# Antibody Fv design against ribosomal protein uS17

The target was bacterial small ribosomal subunit protein uS17: MSERGFNRTIKGVVVSNKMDKTIVIRAERLVKHPVFHKYTRKHVKYMVHDEKNECKVGDTVIVMESRPLSRLKRWRMLRIVAKAE

The starting Fv, numbered sequentially along each chain, was: VH: DVQLQESGPSLVKPSQTLSLTCSVTGDSDDSGVWSWIRKFPGNRLEYMGYVTFLGGADYNPSLKSRISITRDTSKNQYYLDLNSVTTEDTATYYCANFNLDYWGQGTLVTVSA VL: DIVLTQSPATLSVTPGNSVSLSCRASQSIKKAVHWYQQKSHESPRLLIKYTSTRASGIPSRFRGRGRGTRFRLSINSVETEDFGMYFCQQVEELWVTFGGGTKLEIK

Here is the predicted structure of the unmutated complex.
């Protein structure tokens, strides 16, 4: 990362592609438990714009943060890095 | 269809800034992220960096102190500036979309005194 | 960075014969390999995506395979239009890298 204004990216696995130009991915986050003050891994889902409808469930993708495309859709698909096995 | 065209000088002197323009025409519906790539005389390809639809950019660490990639959305153009060039920057320069399935024709830039 | 090593550097073949080009990655990239062809005076052209999927319009004589760190591009019955440079590319990471290329030339 070299400049301010760089868009955040995340890597996740496609868990749904049922809607037109929209996928849901699951990504892992490290979160601190509010009571026990220990870090745990949680899976977070993101609604992602897939303009070409090219993603399938099980694909691993890199997505980039963008301006809101709808109420819940704030990410764009950039690259499929692995096709589902 | 997407078409990309590089333009700029073919000869640049050492220590100067190499400045290139990429013009994009046609139905561009990729992620809105555009790349610069160069090919050295020995056929080595180097990914230089990209600029996003929000105007942010990121660069190859080997070039980070010398490179700037910017865009002008109203003209559908994006730009490469490479400062303080040496003869080792002689290469064919390409613009492309982020996933590299659309490439410009390339422009040879020679750095020579 | 992920280093891709292509071999051989130059491969001479008589049209009609088949060839296989090698790409080795410095660490596992699963199947995240693309292959490009570049003929003289042309831009690189995407041939194969994700190890084995041909890009649109690519003839079936081009085939890719591999997994992990070792990948191959095969060209069955090489035609005269196939001579040129071939590059592998990793797309496992956000920052992509290319192999050094294999020049396919007429024997």
């Amino acid at each position: 990362m070299s400049e301010r204004g760089f868009n955040r990216t995340i890597k996740g696995v496609v868990v749904s592609n049922k809607m037109d130009k929209t996928i849901v991915i699951r990504a892992e986050r490290l979160v601190k438990h509010p009571v026990f003050h220990k870090y745990t891994r949680k899976h977070v889902k993101y609604m992602v714009h897939d303009e070409k409808n090219e993603c399938k469930v099980g694909d691993t993708v890199i997505v980039m943060e963008s301006r809101p495309l709808s109420r819940l859709k704030r990410w764009r698909m950039l690259r499929i890095v692995a096709k589902a096995e | 269809d997407v078409q990309l065209q590089e333009s700029g000088p073919s000869l640049v002197k050492p220590s100067q800034t190499l400045s290139l323009t990429c013009s994009v025409t046609g139905d561009s519906d990729d992620s809105g992220v555009w790349s610069w790539i160069r090919k050295f005389p020995g056929n080595r390809l180097e990914y230089m960096g990209y600029v996003t639809f929000l105007g942010g950019a990121d660069y190859n660490p080997s070039l980070k102190s010398r490179i700037s990639i910017t865009r002008d959305t109203s003209k559908n153009q994006y730009y490469l500036d490479l400062n303080s060039v040496t003869t080792e920057d002689t290469a064919t320069y390409y613009c492309a979309n982020f996933n590299l399935d659309y490439w410009g024709q390339g422009t040879l830039v020679t750095v020579s005194a | 960075d992920i280093v891709l090593t292509q071999s051989p550097a130059t491969l001479s073949v008589t049209p009609g014969n088949s060839v296989s080009l090698s790409c080795r990655a410095s660490q596992s990239i699963k199947k995240a390999v693309h292959w490009y062809q570049q003929k003289s005076h042309e831009s690189p052209r995407l041939l194969i995506k994700y190890t084995s999927t041909r890009a649109s319009g690519i003839p079936s004589r081009f085939r890719g395979r591999g997994r992990g760190t070792r990948f191959r591009l095969s060209i069955n019955s090489v035609e005269t239009e196939d001579f040129g440079m071939y590059f592998c590319q990793q797309v496992e990471e956000l920052w992509v890298t290319f192999g050094g290329g294999t020049k396919l030339e007429i024997k």

All structures and binding outcomes here were computed, not measured.

Step 1. The edits were heavy-chain Tyr50→Phe and Asp58→Ala. Tyr50 had grazed target Met64, and Asp58 had rested against target Met1. The pair was likely on par with the starting design and was not kept. Phe50 packed against Met64 and heavy-chain Ser31 gained a hydrogen bond to target Arg76, but Ala58 made no lasting contact. Gains and losses may have cancelled.

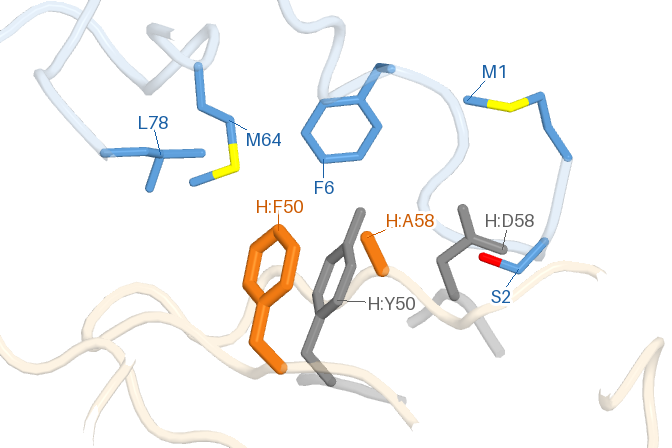
Heavy-chain Tyr50→Phe and Asp58→Ala near target Met1, Phe6 and Met64, with old side chains gray, new ones orange and target residues blue. These views use one predicted model apiece and draw its polar contacts as dashes; some don't hold up in repeat predictions, and the text doesn't count them.

Step 2. Heavy-chain Leu54→Glu replaced a CDR-H2 residue that had leaned on target Asn7. The variant was predicted to outperform the starting design and became the best design so far. Glu54 lay against target Ser66 and Arg67 and hydrogen-bonded to the Arg67 backbone, while light-chain Val91 loosened from target Arg79. An acidic side chain probably suited this polar, basic loop better than a hydrocarbon.

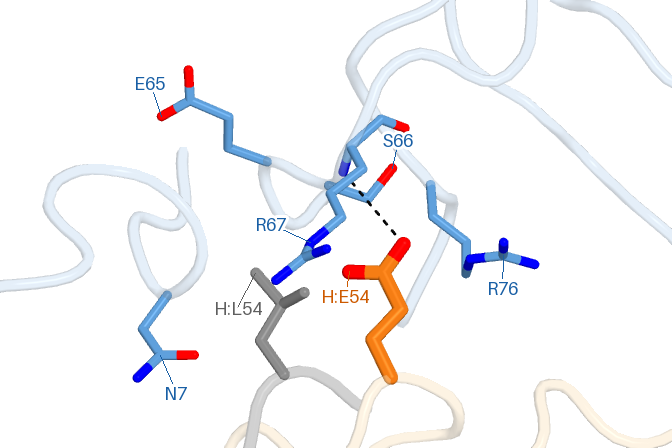
Heavy-chain Leu54→Glu with target Asn7, Ser66 and Arg67.

Step 3. Heavy-chain Gly56→Phe was paired with light-chain Leu94→Asn. Gly56 had brushed target Asn7, and Leu94, in CDR-L3, had made a backbone hydrogen bond to target Arg79. Following these edits, the target was predicted to be bound far worse, and both were dropped. No reliable pose emerged. Either a ring in place of glycine or the loss of leucine could have been responsible.

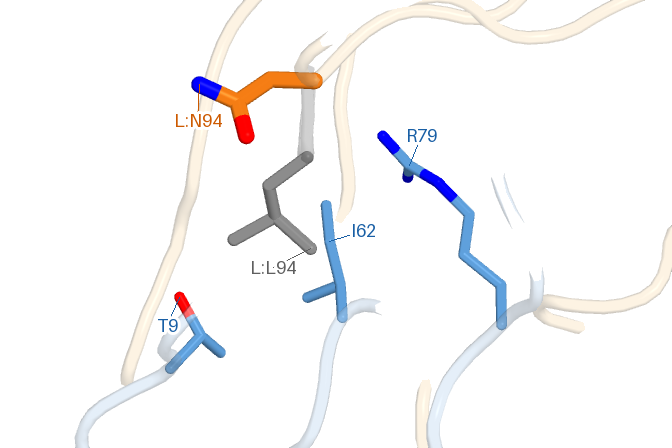
Light-chain Leu94→Asn with target Thr9, Ile62 and Arg79.

Step 4. The edits were heavy-chain Phe98→Val and light-chain Leu94→His. Phe98, in CDR-H3, had covered target Leu78 and Arg79, and Leu94 had bonded to Arg79 through its backbone. The pair roughly spared predicted affinity and was not adopted. Val98 reached only Leu78, while His94 kept the backbone bond and met target Thr9. Heavy-chain Tyr50 and Thr52 gained packing, perhaps offsetting Glu54's loss of its Ser66 contact and Arg67 hydrogen bond.

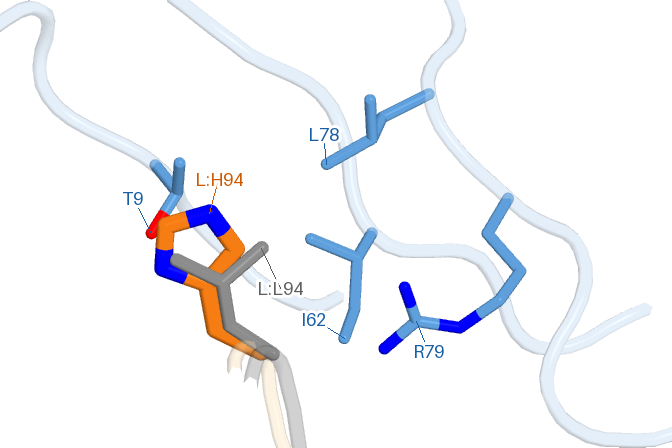
Light-chain Leu94→His with target Thr9, Ile62, Leu78 and Arg79.

Step 5. Light-chain Leu94→Trp was tried alone, at the same backbone link to target Arg79. Introducing it sharply decreased predicted affinity, and it was discarded. The complex could not be modelled with confidence. Since the smaller histidine ring had been accommodated, tryptophan was plausibly too bulky for the space by target Thr9 and Ile62.

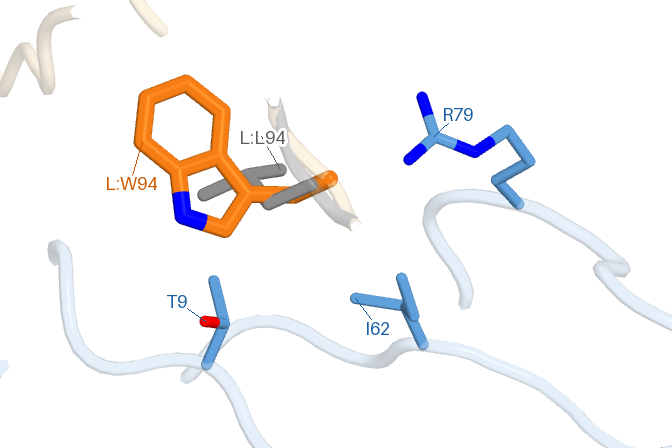
Light-chain Leu94→Trp with target Thr9, Ile62 and Arg79.

Step 6. Heavy-chain Asp30→Thr changed a CDR-H1 residue that had just reached target Lys52. It likely bound about as well as the best design so far and was not kept. Thr30 had no steady partner, and neighbouring Asp29 slipped off Lys52, suggesting that this edge contributed little.

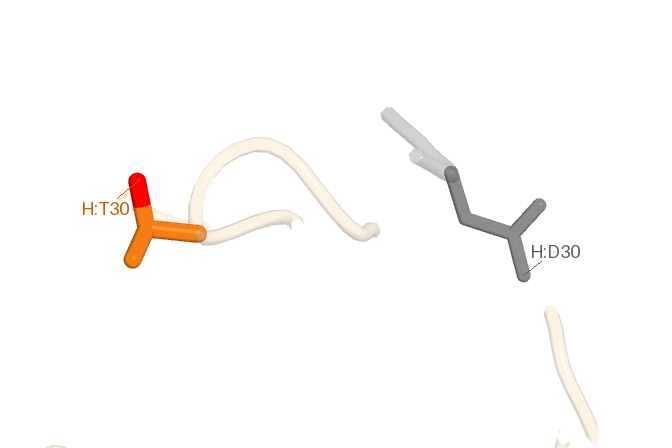
Heavy-chain Asp30→Thr, with the old binder laid onto the new pose and no target residue close enough to draw.

Step 7. Heavy-chain Ser31→Asp came with heavy-chain Glu54→Leu. Ser31 had lacked a stable contact, whereas Glu54 had held target Ser66 and Arg67. The best design so far was predicted to remain much the better binder, so neither was retained. There was no dependable pose. Losing Glu54 probably hurt, but Leu54 had docked in the starting design, so Asp31 may also have been unfavorable.

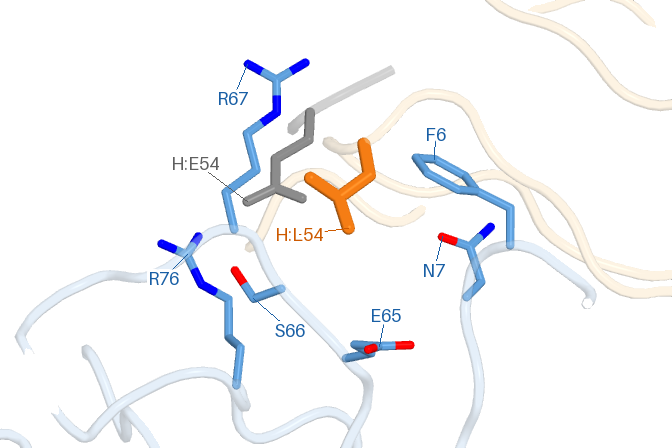
Heavy-chain Glu54→Leu with target Asn7, Ser66 and Arg67.

Step 8. The edits were heavy-chain Asp29→Asn and light-chain Glu92→Phe. Asp29 had touched target Lys52, and Glu92 had made a salt bridge and a backbone hydrogen bond with target Lys11. The target was expected to be bound about as well as before, and the pair was set aside. Asn29 lost its contact and Phe92 kept only the backbone bond, so the salt bridge appeared dispensable.

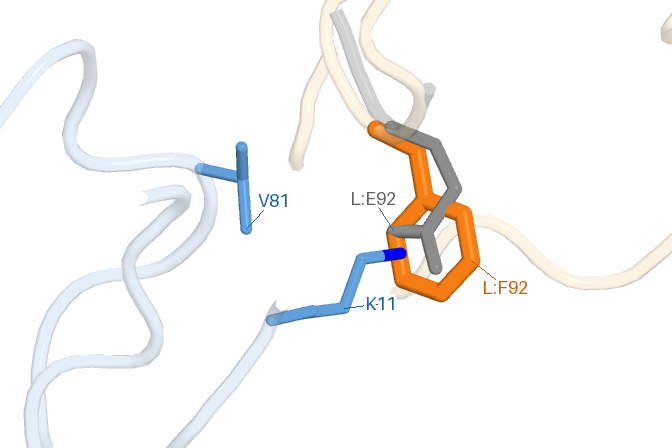
Light-chain Glu92→Phe with target Lys11 and Val81.

Step 9. Light-chain Val96→Thr put a hydroxyl on a CDR-L3 residue that had skimmed target Arg79. The edit compromised predicted affinity and was dropped. Thr96 stayed marginal, and although light-chain Val91 regained packing on Arg79, Leu94 lost its backbone bond there and heavy-chain Asp29 left target Lys52. Valine may have helped hold the loop in shape.

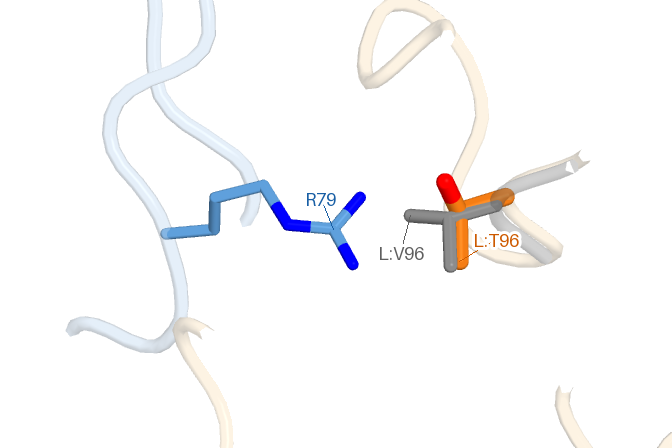
Light-chain Val96→Thr with target Arg79.

Step 10. Heavy-chain Asp29→Glu, at the contact with target Lys52, was combined with light-chain Leu94→Glu, at the backbone bond to target Arg79. Introducing them greatly decreased predicted affinity, and both were discarded. No trustworthy pose remained. A charge near hydrophobic target Ile62 may have been costly, though neither edit was tested alone.

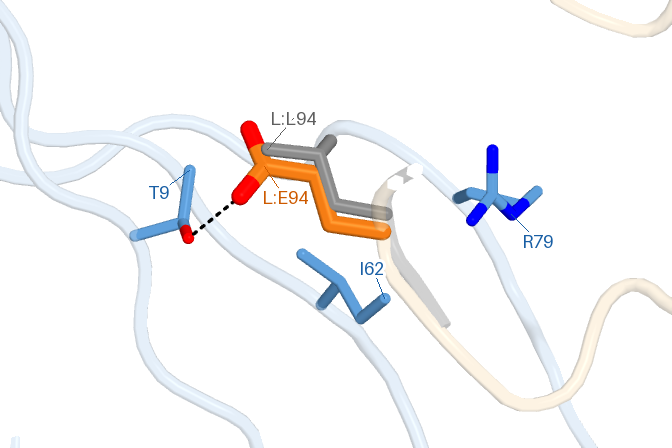
Light-chain Leu94→Glu with target Thr9, Ile62 and Arg79.

Step 11. Heavy-chain Asp30→Val again altered the faint contact with target Lys52. The variant was likely level with the best design so far and was not carried forward. Like threonine, valine found no partner, and heavy-chain Asp29 came away from Lys52. Position 30 seemed to matter little.

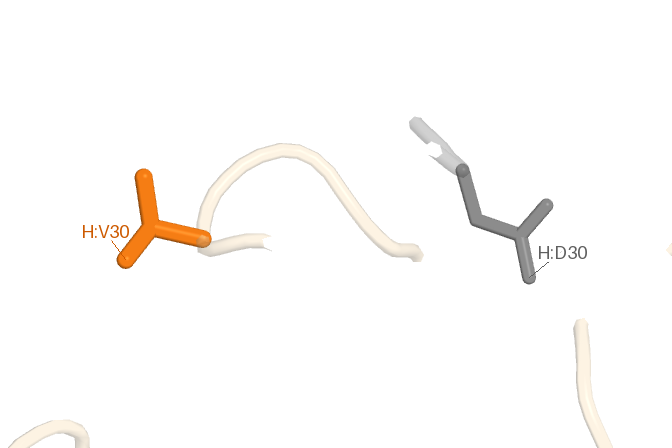
Heavy-chain Asp30→Val, with the old binder overlaid on the new pose and no target residue near enough to show.

Step 12. The edits were light-chain Val91→Met and Leu94→Gln. Val91 had lightly touched target Arg79 and Val81, and Leu94 had hydrogen-bonded to Arg79. The best design so far was predicted to stay far ahead, and both were dropped. The variant had no convincing pose. Two longer, flexible side chains may have unsettled CDR-L3, but their effects could not be separated.

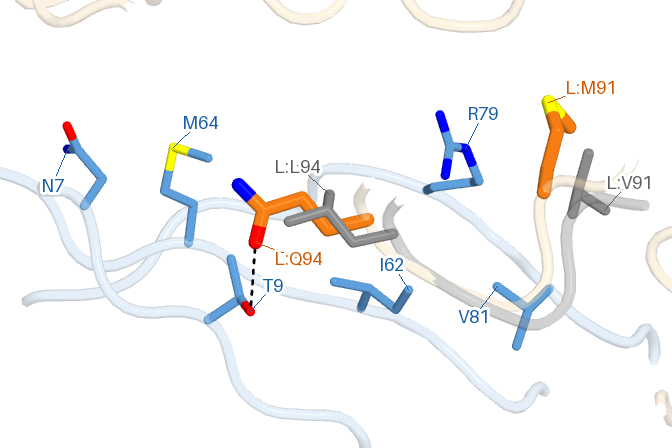
Light-chain Val91→Met and Leu94→Gln with target Ile62, Arg79 and Val81.

Step 13. Heavy-chain Tyr50→Lys replaced a ring at the fringe of target Thr9 and Met64. Following the edit, the target was predicted to be bound far worse, and it was rejected. No reliable pose was found. Phenylalanine had been tolerated here, so the site probably favored an aromatic ring over a positive charge facing an already basic protein.

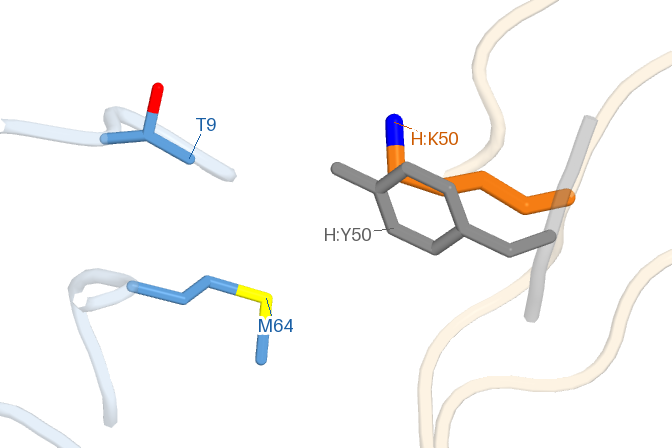
Heavy-chain Tyr50→Lys with target Thr9 and Met64.

Step 14. The edits were heavy-chain Ser31→Gly and Ala57→Gly. Ser31 had no regular partner, and Ala57 had made a backbone hydrogen bond to target Asn7. The pair left predicted affinity about the same and was not kept. Gly57 preserved the bond, which needed no side chain, and Gly31 grazed target Arg76. Heavy-chain Asp29 and Glu54 lost packing on target Lys52 and Arg67, apparently at little cost.

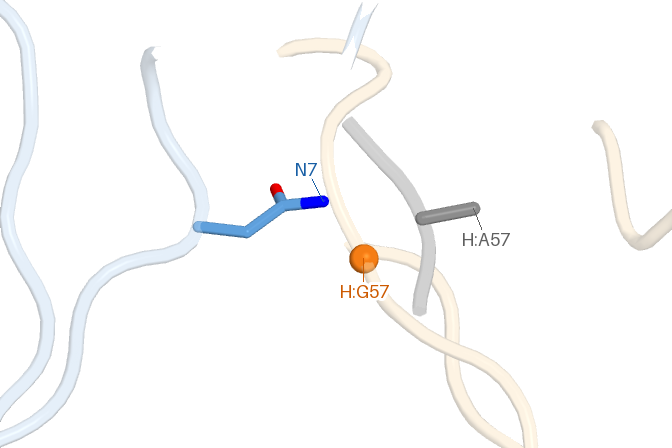
Heavy-chain Ala57→Gly with target Asn7.

Step 15. The edits were light-chain Ala32→Ser and Val91→Ile. Both old residues had only brushed target Val81, and Val91 had also skimmed target Arg79. Introducing the pair increased predicted affinity, giving a new best design so far. Ser32, in CDR-L1, hydrogen-bonded to the Val81 backbone, and Ile91 packed against Arg79 and Val81. These small additions probably closed gaps along the target strand, though the credit could not be divided.

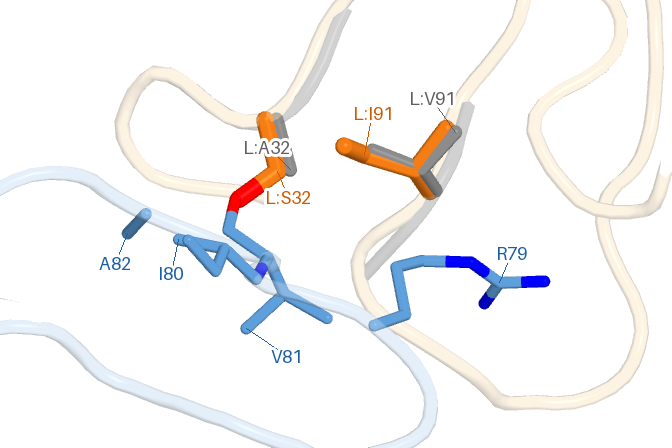
Light-chain Ala32→Ser and Val91→Ile with target Arg79, Ile80, Val81 and Ala82.

Step 16. Heavy-chain Phe98→Leu was paired with light-chain Ser32→Val. Phe98 had lain on target Leu78 and Arg79, and Ser32 had bonded to the backbone of target Val81. The variant was likely a far poorer binder and was discarded. Leu98 kept both contacts and Val32 packed on target Val81 and Ala82, but the pose shifted. Despite new CDR-H2 contacts, hydrogen bonds were lost from light-chain Ser32 and Tyr50 to the target's Val81 and Ile80 backbone, and from heavy-chain Asp29 to target Lys52. Packing apparently could not replace them, although either edit could have caused the shift.

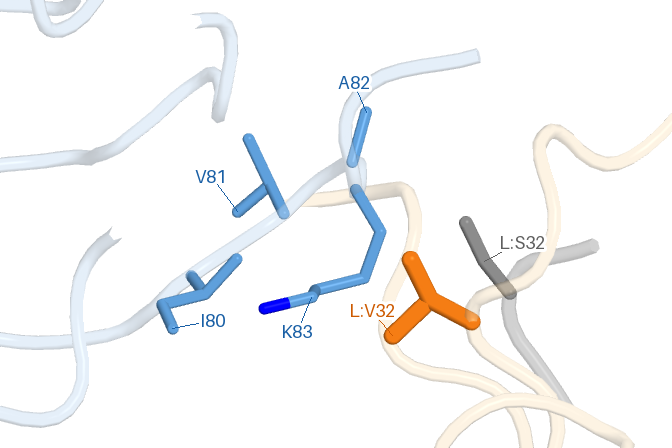
Light-chain Ser32→Val with target Ile80, Val81 and Ala82, the old binder laid onto the new pose.

Step 17. The edits were heavy-chain Asp58→Asn and light-chain Glu92→Leu. Asp58 had just touched target Asn7, and Glu92 had held target Lys11 by a salt bridge and a backbone hydrogen bond. The best design so far was predicted to be outperformed, and both edits were kept. Asn58 packed against Asn7 and hydrogen-bonded to its backbone. Leu92 retained the Lys11 backbone bond and reached target Val81, while light-chain Glu93 took over the salt bridge. Light-chain Ile91 gained a backbone bond to target Arg79 and heavy-chain Val33 met target Met64, though light-chain Tyr50 lost some packing. Together, the edits seemingly added contacts without sacrificing the charge pair.

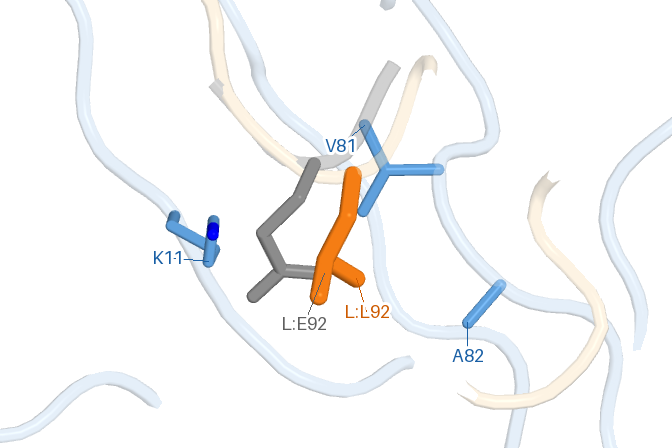
Light-chain Glu92→Leu with target Lys11, Val81 and Ala82.

The best design overall carried heavy-chain Leu54→Glu and Asp58→Asn with light-chain Ala32→Ser, Val91→Ile and Glu92→Leu. It had a confidently modelled interface and was predicted to bind far better than the start.

Its sequence was: VH: DVQLQESGPSLVKPSQTLSLTCSVTGDSDDSGVWSWIRKFPGNRLEYMGYVTFEGGANYNPSLKSRISITRDTSKNQYYLDLNSVTTEDTATYYCANFNLDYWGQGTLVTVSA VL: DIVLTQSPATLSVTPGNSVSLSCRASQSIKKSVHWYQQKSHESPRLLIKYTSTRASGIPSRFRGRGRGTRFRLSINSVETEDFGMYFCQQILELWVTFGGGTKLEIK

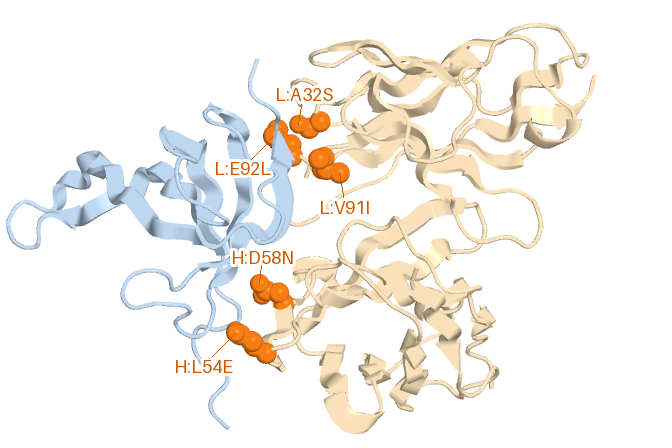
The whole final complex, with the target pale blue, the binder pale orange and side chains that differ from the start as orange spheres.

The predictions favored a binder that gripped the target strand from Leu78 to Val81. Light-chain positions 91, 93 and 94 bonded to target Arg79 through their backbones, while light-chain Ser32 and Tyr50 supplied hydroxyls suited to the strand's exposed backbone. Hydrophobic side chains surrounded these bonds: light-chain Ile91 and Leu92 on target Val81, light-chain Leu94 on target Ile62, and heavy-chain Phe98 and Val33 on target Leu78.

At the edges, the predictions favored polar partners: heavy-chain Glu54 for target Ser66 and Arg67, heavy-chain Asn58 for target Asn7, light-chain Glu93 for target Lys11, and light-chain Arg67 for target Glu85. They argued against tryptophan at light-chain 94, threonine at light-chain 96 and lysine at heavy-chain 50. Asparagine, glutamate or glutamine at light-chain 94 and valine at light-chain 32 also looked best avoided, although these were seen only in paired edits.